The target is superoxide dismutase [Cu-Zn] from Rhabditida.

Target sequence: MSTRAVAVLRNDQGVQGTVYINQEKESDPVVIKGEIKGLTPGFHGFHVHQYGDSTNGCISAGPHFNPFNKTHGGPKDETRHVGDLGNVEADANGVAKFEIVDNLVKIHGTNSVVGRSLVVHAGTDDQGRGEGDKKEESLKTGNAGARFACGVIALAAPQ

Starting minibinder: QNELARRVKKMSKEEKEQMLKDLLEEAAAKGLIHPPAPYKFDDFDYAELEYEIEENARKLANQ

Co-folded model of the target and the binder:
């Protein structure tokens, strides 16, 4: 059975985005496909956060979704949070269009991300590669900066 | 507001965390947000903390 999930990302600064997550079976990779407008050109950290709780903007979304208690990494790293989807890239018009295939994010089973949050950050995720005085935060957040917009991941109507 | 931003940039991470906690508790006491869950700010970088301090201070000032 194919399930679709969706998150709508918005803020009061002109960011608007829609992101779909498709997965056939729990054993299959998810396909995450989306478009986010209103970003500054360049790379923006993009993560699943633990809670679909918007009672205090993106603060109440909590940390990166990390059910296996790992440090922060990029999406192709062996060591990463489940929620560590790397960066999306906004073009010169501030539009990020992307398709991400991921083996750790799920929308079926115990560690489903349905009911959690997607967050796009103001800055670039260094993917755990920060150095010097940035190293400690790199292994927790990727130094991606402010949580710029977020949205609850919910069941999407079927196509 | 700009003066707050300059002051906040000079704070230690621990000072920023405490200030944000105090602002969230004040906002909750005034009914502007739900009472906060136990926040763990150790997953916030400096820029995240600074942004949230400024935004929550603005919300409280606009009550």
């Amino acid at each position: 059975m194919s399930t679709r999930a969706v998150a709508v990302l918005r803020n009061d600064q002109g960011v608007q985005g829609t992101v779909y997550i498709n997965q056939e079976k729990e054993s299959d990779p998810v396909v995450i496909k989306g478009e986010i407008k209103g970003l500054t050109p360049g790379f923006h950290g993009f993560h699943v956060h633990q809670y679909g709780d918007s009672t205090n903007g993106c603060i109440s979304a909590g940390p990166h979704f990390n059910p296996f208690n790992k440090t922060h990494g990029g999406p192709k790293d062996e060591t990463r949070h489940v929620g560590d989807l790397g960066n999306v890239e906004a073009d010169a018009n501030g539009v990020a269009k992307f398709e991400i295939v991921d083996n750790l994010v799920k929308i079926h089973g115990t560690n489903s991300v349905v009911g959690r949050s997607l967050v796009v950050h103001a800055g670039t995720d260094d993917q755990g590669r920060g150095e010097g005085d940035k190293k400690e935060e790199s292994l927790k957040t990727g130094n991606a900066g402010a949580r710029f917009a977020c949205g609850v991941i919910a069941l999407a109507a079927p196509q | 507001q700009n003066e707050l931003a300059r002051r906040v940039k000079k704070m230690s991470k621990e000072e920023k965390e405490q200030m944000l906690k105090d602002l969230l508790e004040e906002a909750a006491a005034k009914g502007l947000i739900h009472p906060p869950a136990p926040y763990k700010f150790d997953d916030f970088d400096y820029a995240e903390l600074e942004y949230e301090i400024e935004e929550n201070a603005r919300k409280l000032a606009n009550q």

All structures and outcomes here are predictions, with no binding experiment behind them.

Round 1 applies F44→H and Y51→S to the starting binder, and the variant ranks lower. Originally, loop residue F44 rests against the target's I59 and R147, while Y51, in helix 3, hydrogen-bonds to target Q13 and lies against A146. Histidine is more polar than phenylalanine, and serine lacks tyrosine's reach, so either could be costly. The variant cannot be placed reliably on the target, and the starting design remains the incumbent, the best so far.

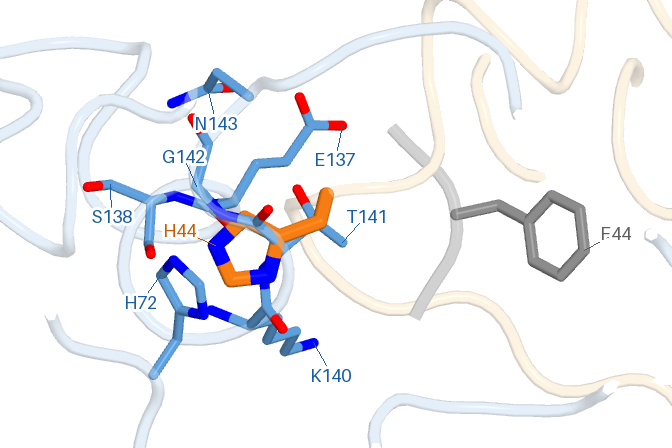
F44→H, overlaid on the earlier pose near target E137, T141 and N143, with the old side chain gray, the new one orange and target residues blue. Only one of the repeated predictions is pictured each time, with dashes for its possible hydrogen bonds; only those that persist from model to model count as bonds in the text.

In round 2, L24→F and E48→D together score below the incumbent. The binder's L24, in helix 2, touches target I59, and its E48, in helix 3, lies along target G145 and A146 and forms a salt bridge with R147. No dependable pose emerges. Aspartate keeps the charge but may be too short for the bridge, and phenylalanine may crowd the space beside I59.

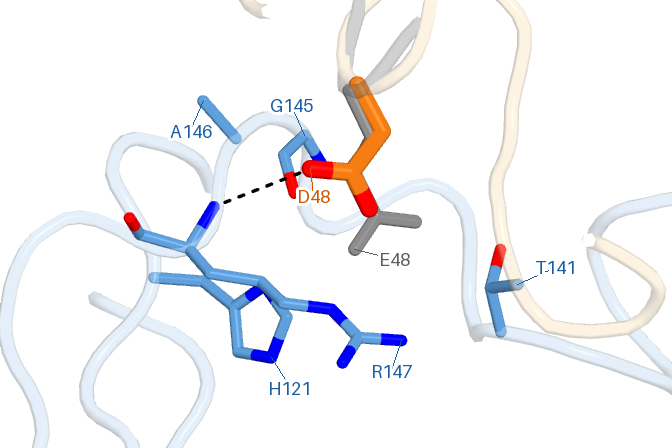
E48→D with target G145, A146 and R147.

Round 3 pairs D45→Y with E52→L, and predicted affinity decreases sharply. From the binder's loop, D45 nestles against target E137 and N143 and hydrogen-bonds to the backbone of A144 and G145. Binder E52, in helix 3, meets target I59. A small carboxylate suits backbone NH groups in a way a bulky ring is unlikely to copy, though the new contacts are uncertain and either substitution could contribute.

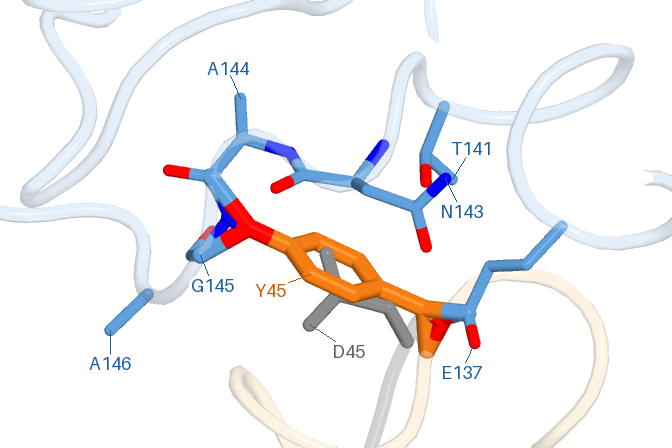
D45→Y beside target E137, N143, A144 and G145.

With D42→Q in round 4, the ranking is essentially unchanged. This loop position only grazes target K140 with either side chain, which suggests its charge matters little. A hydrogen bond appears between the backbone of binder Y46 and target E137, without evident benefit. The incumbent stays.

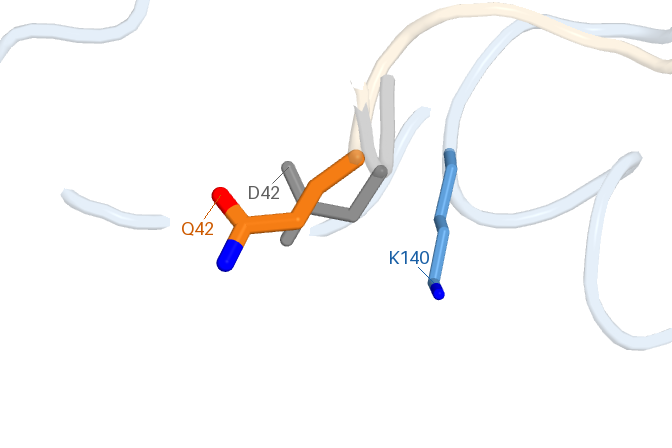
D42→Q near target K140.

Round 5 introduces I33→R and E48→K, and the result ranks far lower. In the incumbent, loop residue I33 leans on target N56, and E48 pairs with target R147. Lysine would bring a positive charge toward that arginine, a plausible source of repulsion. The variant's placement is unresolved, however, and the new charge at binder position 33 may also hurt.

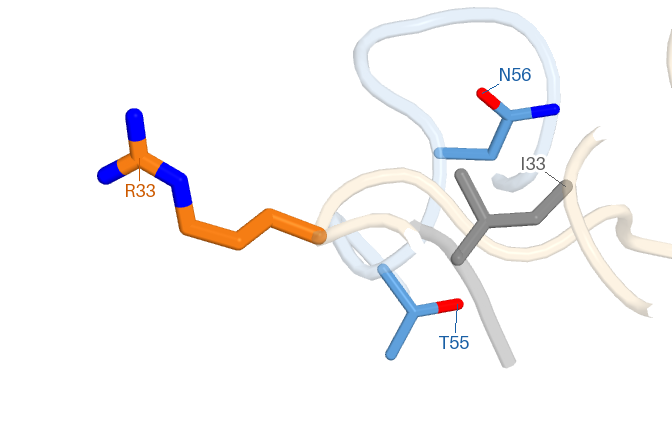
I33→R, overlaid on the earlier pose, with target T55 and N56.

Round 6 makes Y46→H and A47→G in helix 3, and the predicted effect is positive. Where the Y46 side chain lay against target E137, H46 hydrogen-bonds to it through its backbone. Position 47 skims target G145 and A146 both before and after. Elsewhere, binder Y39 gains contact with target S60, and E48 shifts its packing from target A146 to R147. A similar backbone bond brought no gain in round 4, so the wider resettling may matter more. Both substitutions are carried forward.

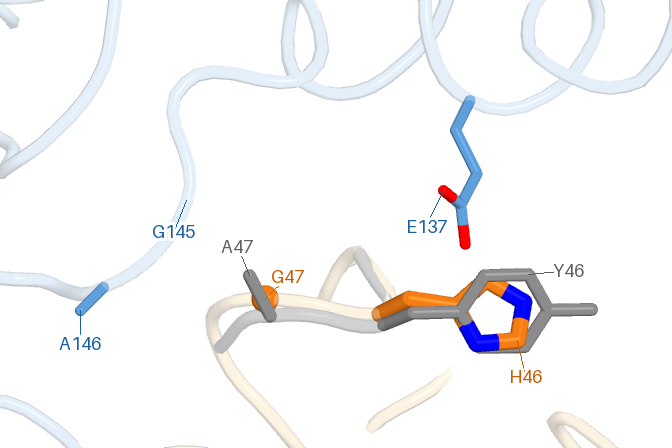
Y46→H and A47→G with target E137, G145 and A146.

L24→M and F41→L, in round 7, score above the incumbent. Methionine preserves helix 2's contact with target I59, and loop position 41 stays at the fringe of that same residue. The backbone of binder H34 gains a hydrogen bond to target N56. A flexible methionine and a smaller leucine may let the binder settle better around the hydrophobic I59, though their effects cannot be separated. This pair joins the incumbent.

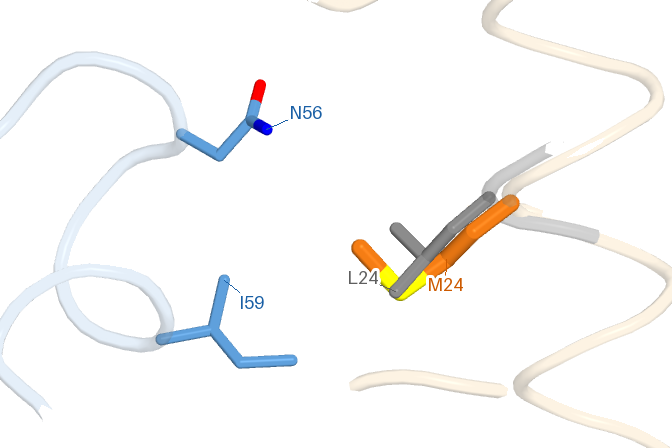
L24→M near target N56 and I59.

Round 8 tests D45→N alone, and predicted affinity decreases. In the incumbent's loop, D45 touches target E137, T141 and N143 and hydrogen-bonds to T141 and the backbone of A144 and G145. Asparagine sits against T141 and G145 but retains only the G145 hydrogen bond, while binder E48 slides from target G145 to A146. The two side chains are nearly the same size, so the likely cause is chemical: an amide has no charge and replaces an accepting oxygen with a donor. D45 stays.

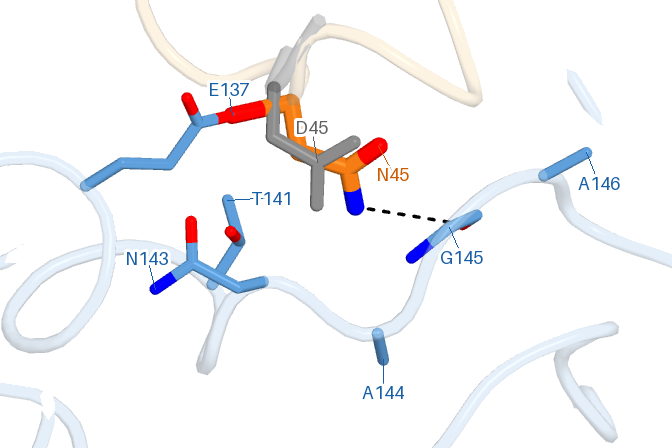
D45→N with target T141, N143, A144 and G145.

Round 9 combines H46→N and E52→M in helix 3, with a strongly negative predicted effect. Locally, little seems amiss: N46 keeps the backbone bond to target E137 and adds further hydrogen bonding to it, and M52 still touches target I59. The losses lie elsewhere, as binder M24, Y39 and E48 stop packing against target I59, S60 and R147, respectively. A local gain appears to be outweighed by loosening across the interface.

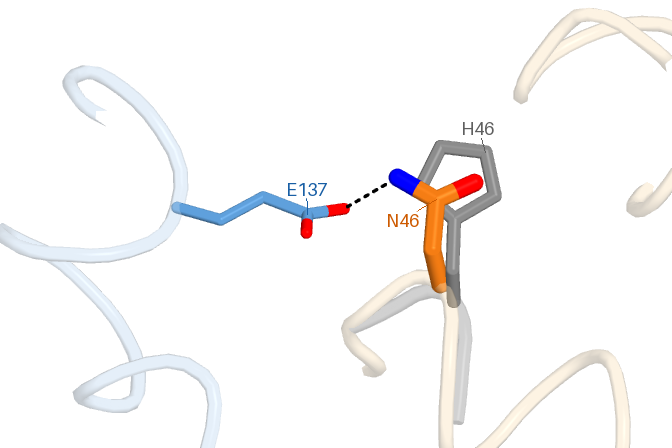
H46→N beside target E137.

In round 10, the loop substitution D43→M ranks higher. Aspartate only brushes target P63 and T141, whereas methionine lies against K140. Lysine has a long hydrocarbon stem beneath its charged tip, and a nonpolar side chain may profit from covering it. The backbone bond from binder H46 to target E137 disappears, again suggesting that it is not decisive. M43 is kept.

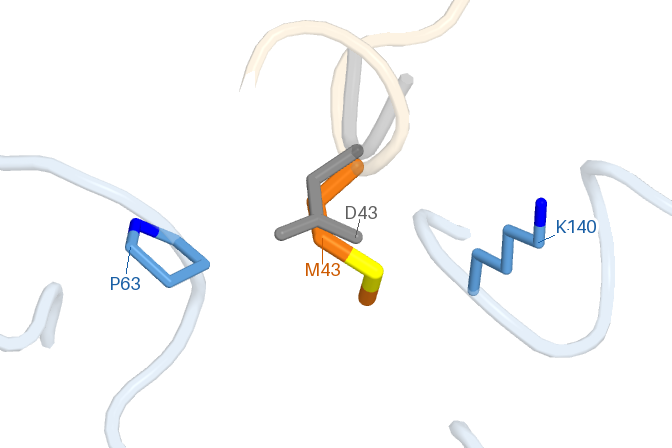
D43→M with target P63 and K140.

Round 11 tries D45→N on this new incumbent and scores below it. Asparagine now holds on to target E137, but the hydrogen bonds to T141 and the A144 backbone vanish as before, along with the N143 contact. Binder E48 again moves from target G145 to A146, and binder K13 loses its packing against E137. Seeing the same result in two backgrounds strengthens the case that this site prefers a carboxylate.

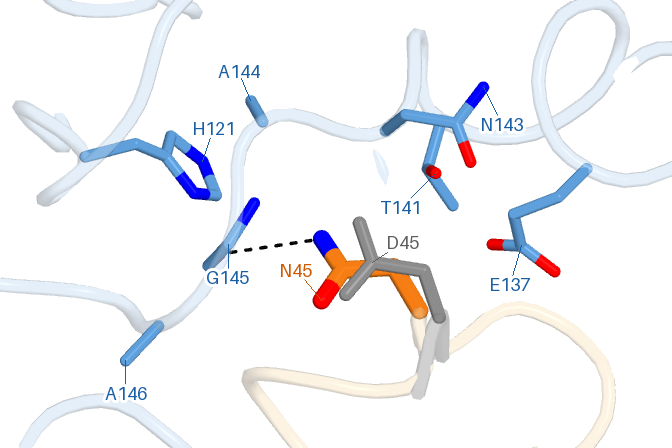
D45→N among target E137, T141, A144 and G145.

K13→R and D45→Y make up round 12, and the variant ranks far below the incumbent. Binder K13, in helix 2, forms a salt bridge with target E137 while sitting near the like charge of K140. Arginine could in principle preserve that bridge, whereas tyrosine would probably disrupt the hydrogen bonds of D45. As in round 3, there is no trustworthy pose. Suspicion falls on the shared tyrosine, although neither round isolates it.

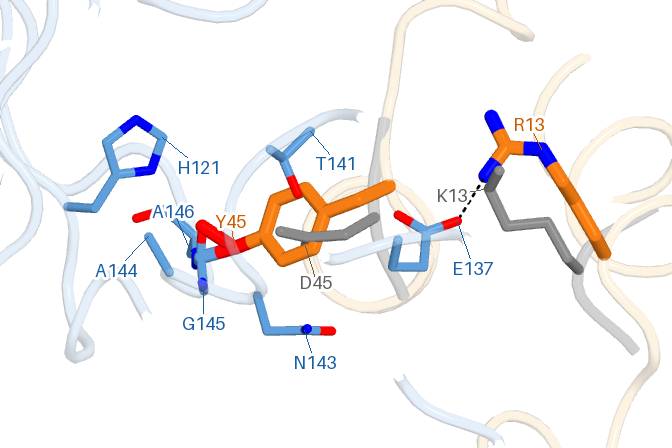
D45→Y and K13→R with target E137, T141, A144 and G145.

Round 13 changes the loop with H34→L and Y39→N, and predicted affinity decreases steeply. H34 hydrogen-bonds to the backbone of target T55 and, through its own backbone, to target N56. Leucine still touches T55 but makes neither bond. Y39 hydrogen-bonds to target N56 and covers I59 and S60, while the shorter asparagine scarcely reaches I59. This patch seems to reward side chains that offer both a ring surface and a polar group.

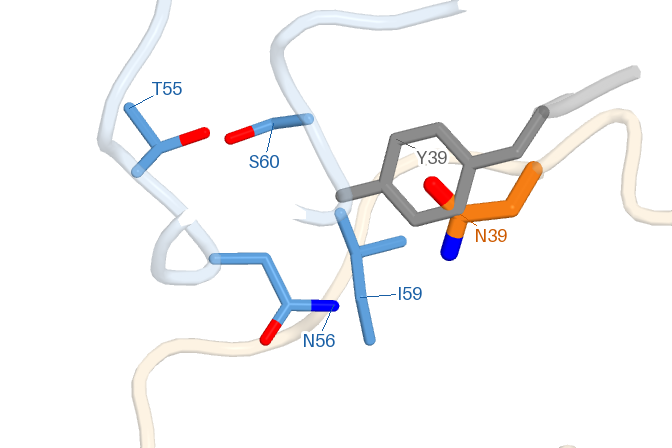
Y39→N with target T55, N56, I59 and S60.

For I33→L and E52→D in round 14, the predicted effect is large and negative. Loop position 33 remains in marginal contact with target N56, and position 52 in helix 3 still meets target I59. The only evident loss is the hydrogen bond from binder H34 to the backbone of target T55. The contacts do not fully explain so large a drop from such conservative substitutions.

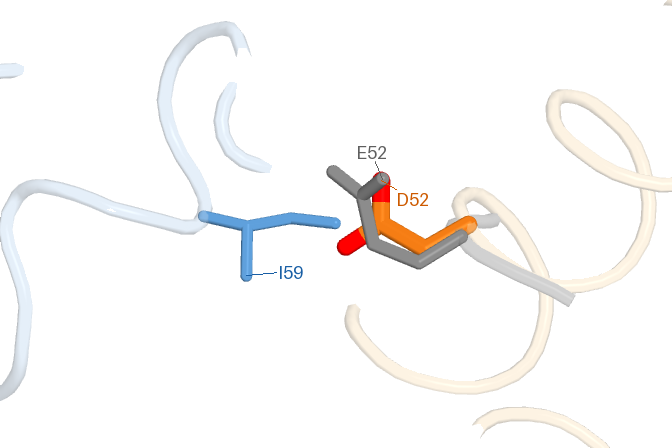
E52→D next to target I59.

Round 15 brings D45→L and G47→M, which score far below the incumbent. Leucine's side chain cannot make the hydrogen bonds that D45 forms with target T141, A144 and G145. Methionine adds bulk in helix 3 where glycine only just meets target G145 and A146. Lost bonding and crowding are both plausible, but the variant has no reliable pose in which to check either.

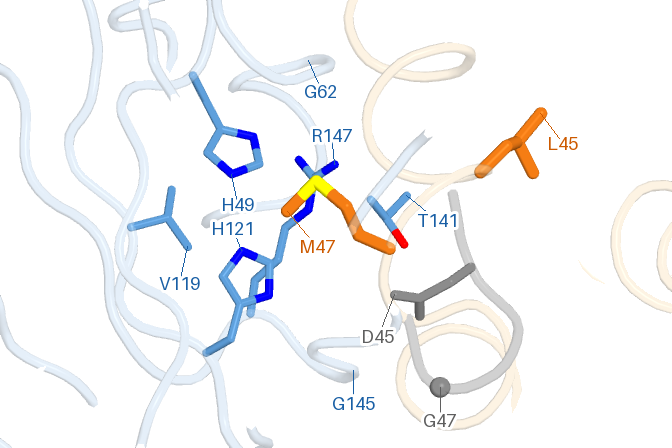
D45→L and G47→M, overlaid on the earlier pose, with target H121, T141, G145 and R147.

Round 16 makes E17→V in helix 2 and N56→L in the binder's helix 3, and predicted affinity increases. Neither position contacts the target consistently, before or after. Binder H46 regains its backbone bond to target E137, while K13 and M43 lose their packing against target E137 and K140, respectively. These shifts do not explain the gain, though the more hydrophobic residues might stabilize the binder's own fold. Both pass into the incumbent.

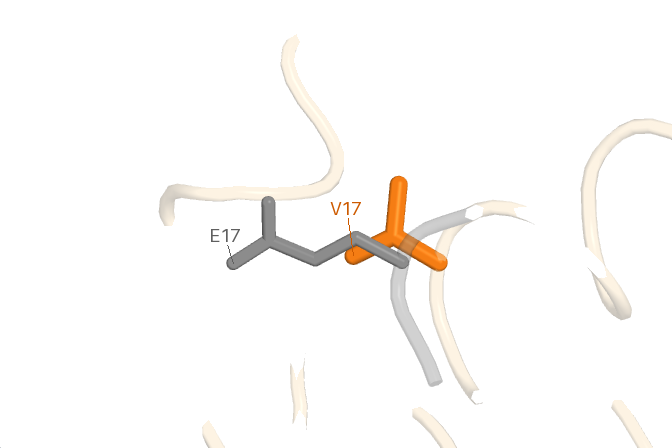
E17→V, with no target residue close enough to draw.

In round 17, Y51→L ranks lower. Leucine maintains the contact between helix 3 and target A146 but has no hydroxyl to hydrogen-bond with target Q13. Binder H46 also loses its backbone bond to target E137, and E48 trades target G145 for A146. Hydrophobic contact alone appears insufficient here, in keeping with a role for tyrosine's reach and polar tip. Y51 is retained.

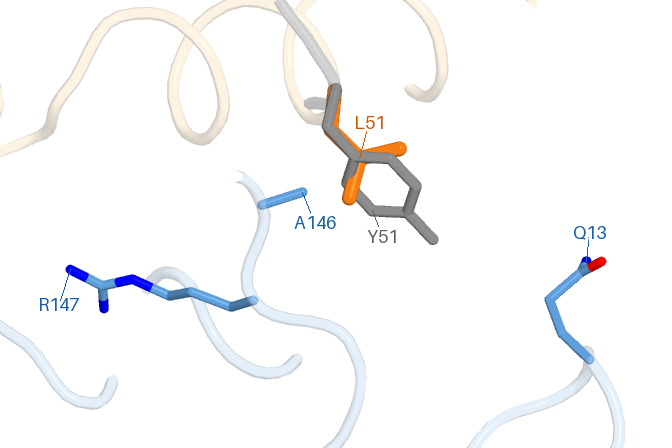
Y51→L with target Q13, A146 and R147.

The best design overall is the incumbent from round 16, which ranks far higher than the start and carries E17→V, L24→M, F41→L, D43→M, Y46→H, A47→G and N56→L.

Final sequence: QNELARRVKKMSKEEKVQMLKDLMEEAAAKGLIHPPAPYKLDMFDHGELEYEIEELARKLANQ

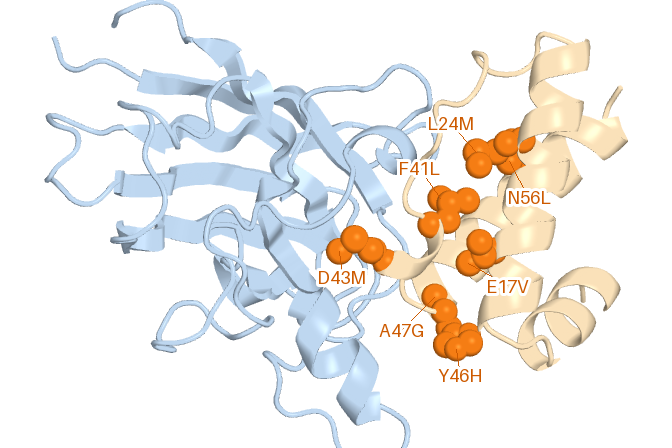
The whole final complex, with the target pale blue, the binder pale orange and side chains that differ from the start as orange spheres.

Against this target, the predictions favor an aspartate at binder position 45, hydrogen-bonded to target T141 and the backbone of A144 and G145, and a tyrosine at 51 that spans target A146 and Q13. Single substitutions support both preferences. Paired substitutions give less direct support for a glutamate at 48 to reach target R147, and for histidine at 34 and tyrosine at 39 along target T55 and N56.

Around target I59, the favored design gathers the nonpolar surfaces of M24, Y39 and F44, together with E52. Every variant that replaces E52 ranks far lower, though always with a second substitution present. At the edges, binder K13 bridges to target E137, I33 rests on target N56, and methionine is preferred to aspartate at 43, where it ends up against target P63. The predictions also favor H46 with G47, and the hydrophobic pair V17 and L56 away from the interface.

They disfavor neutralizing or enlarging binder D45 and replacing Y51 with leucine. With less certainty about the individual cause, they also argue against shortening E48 or reversing its charge, putting a more polar residue at 44, and removing the rings at 34 and 39.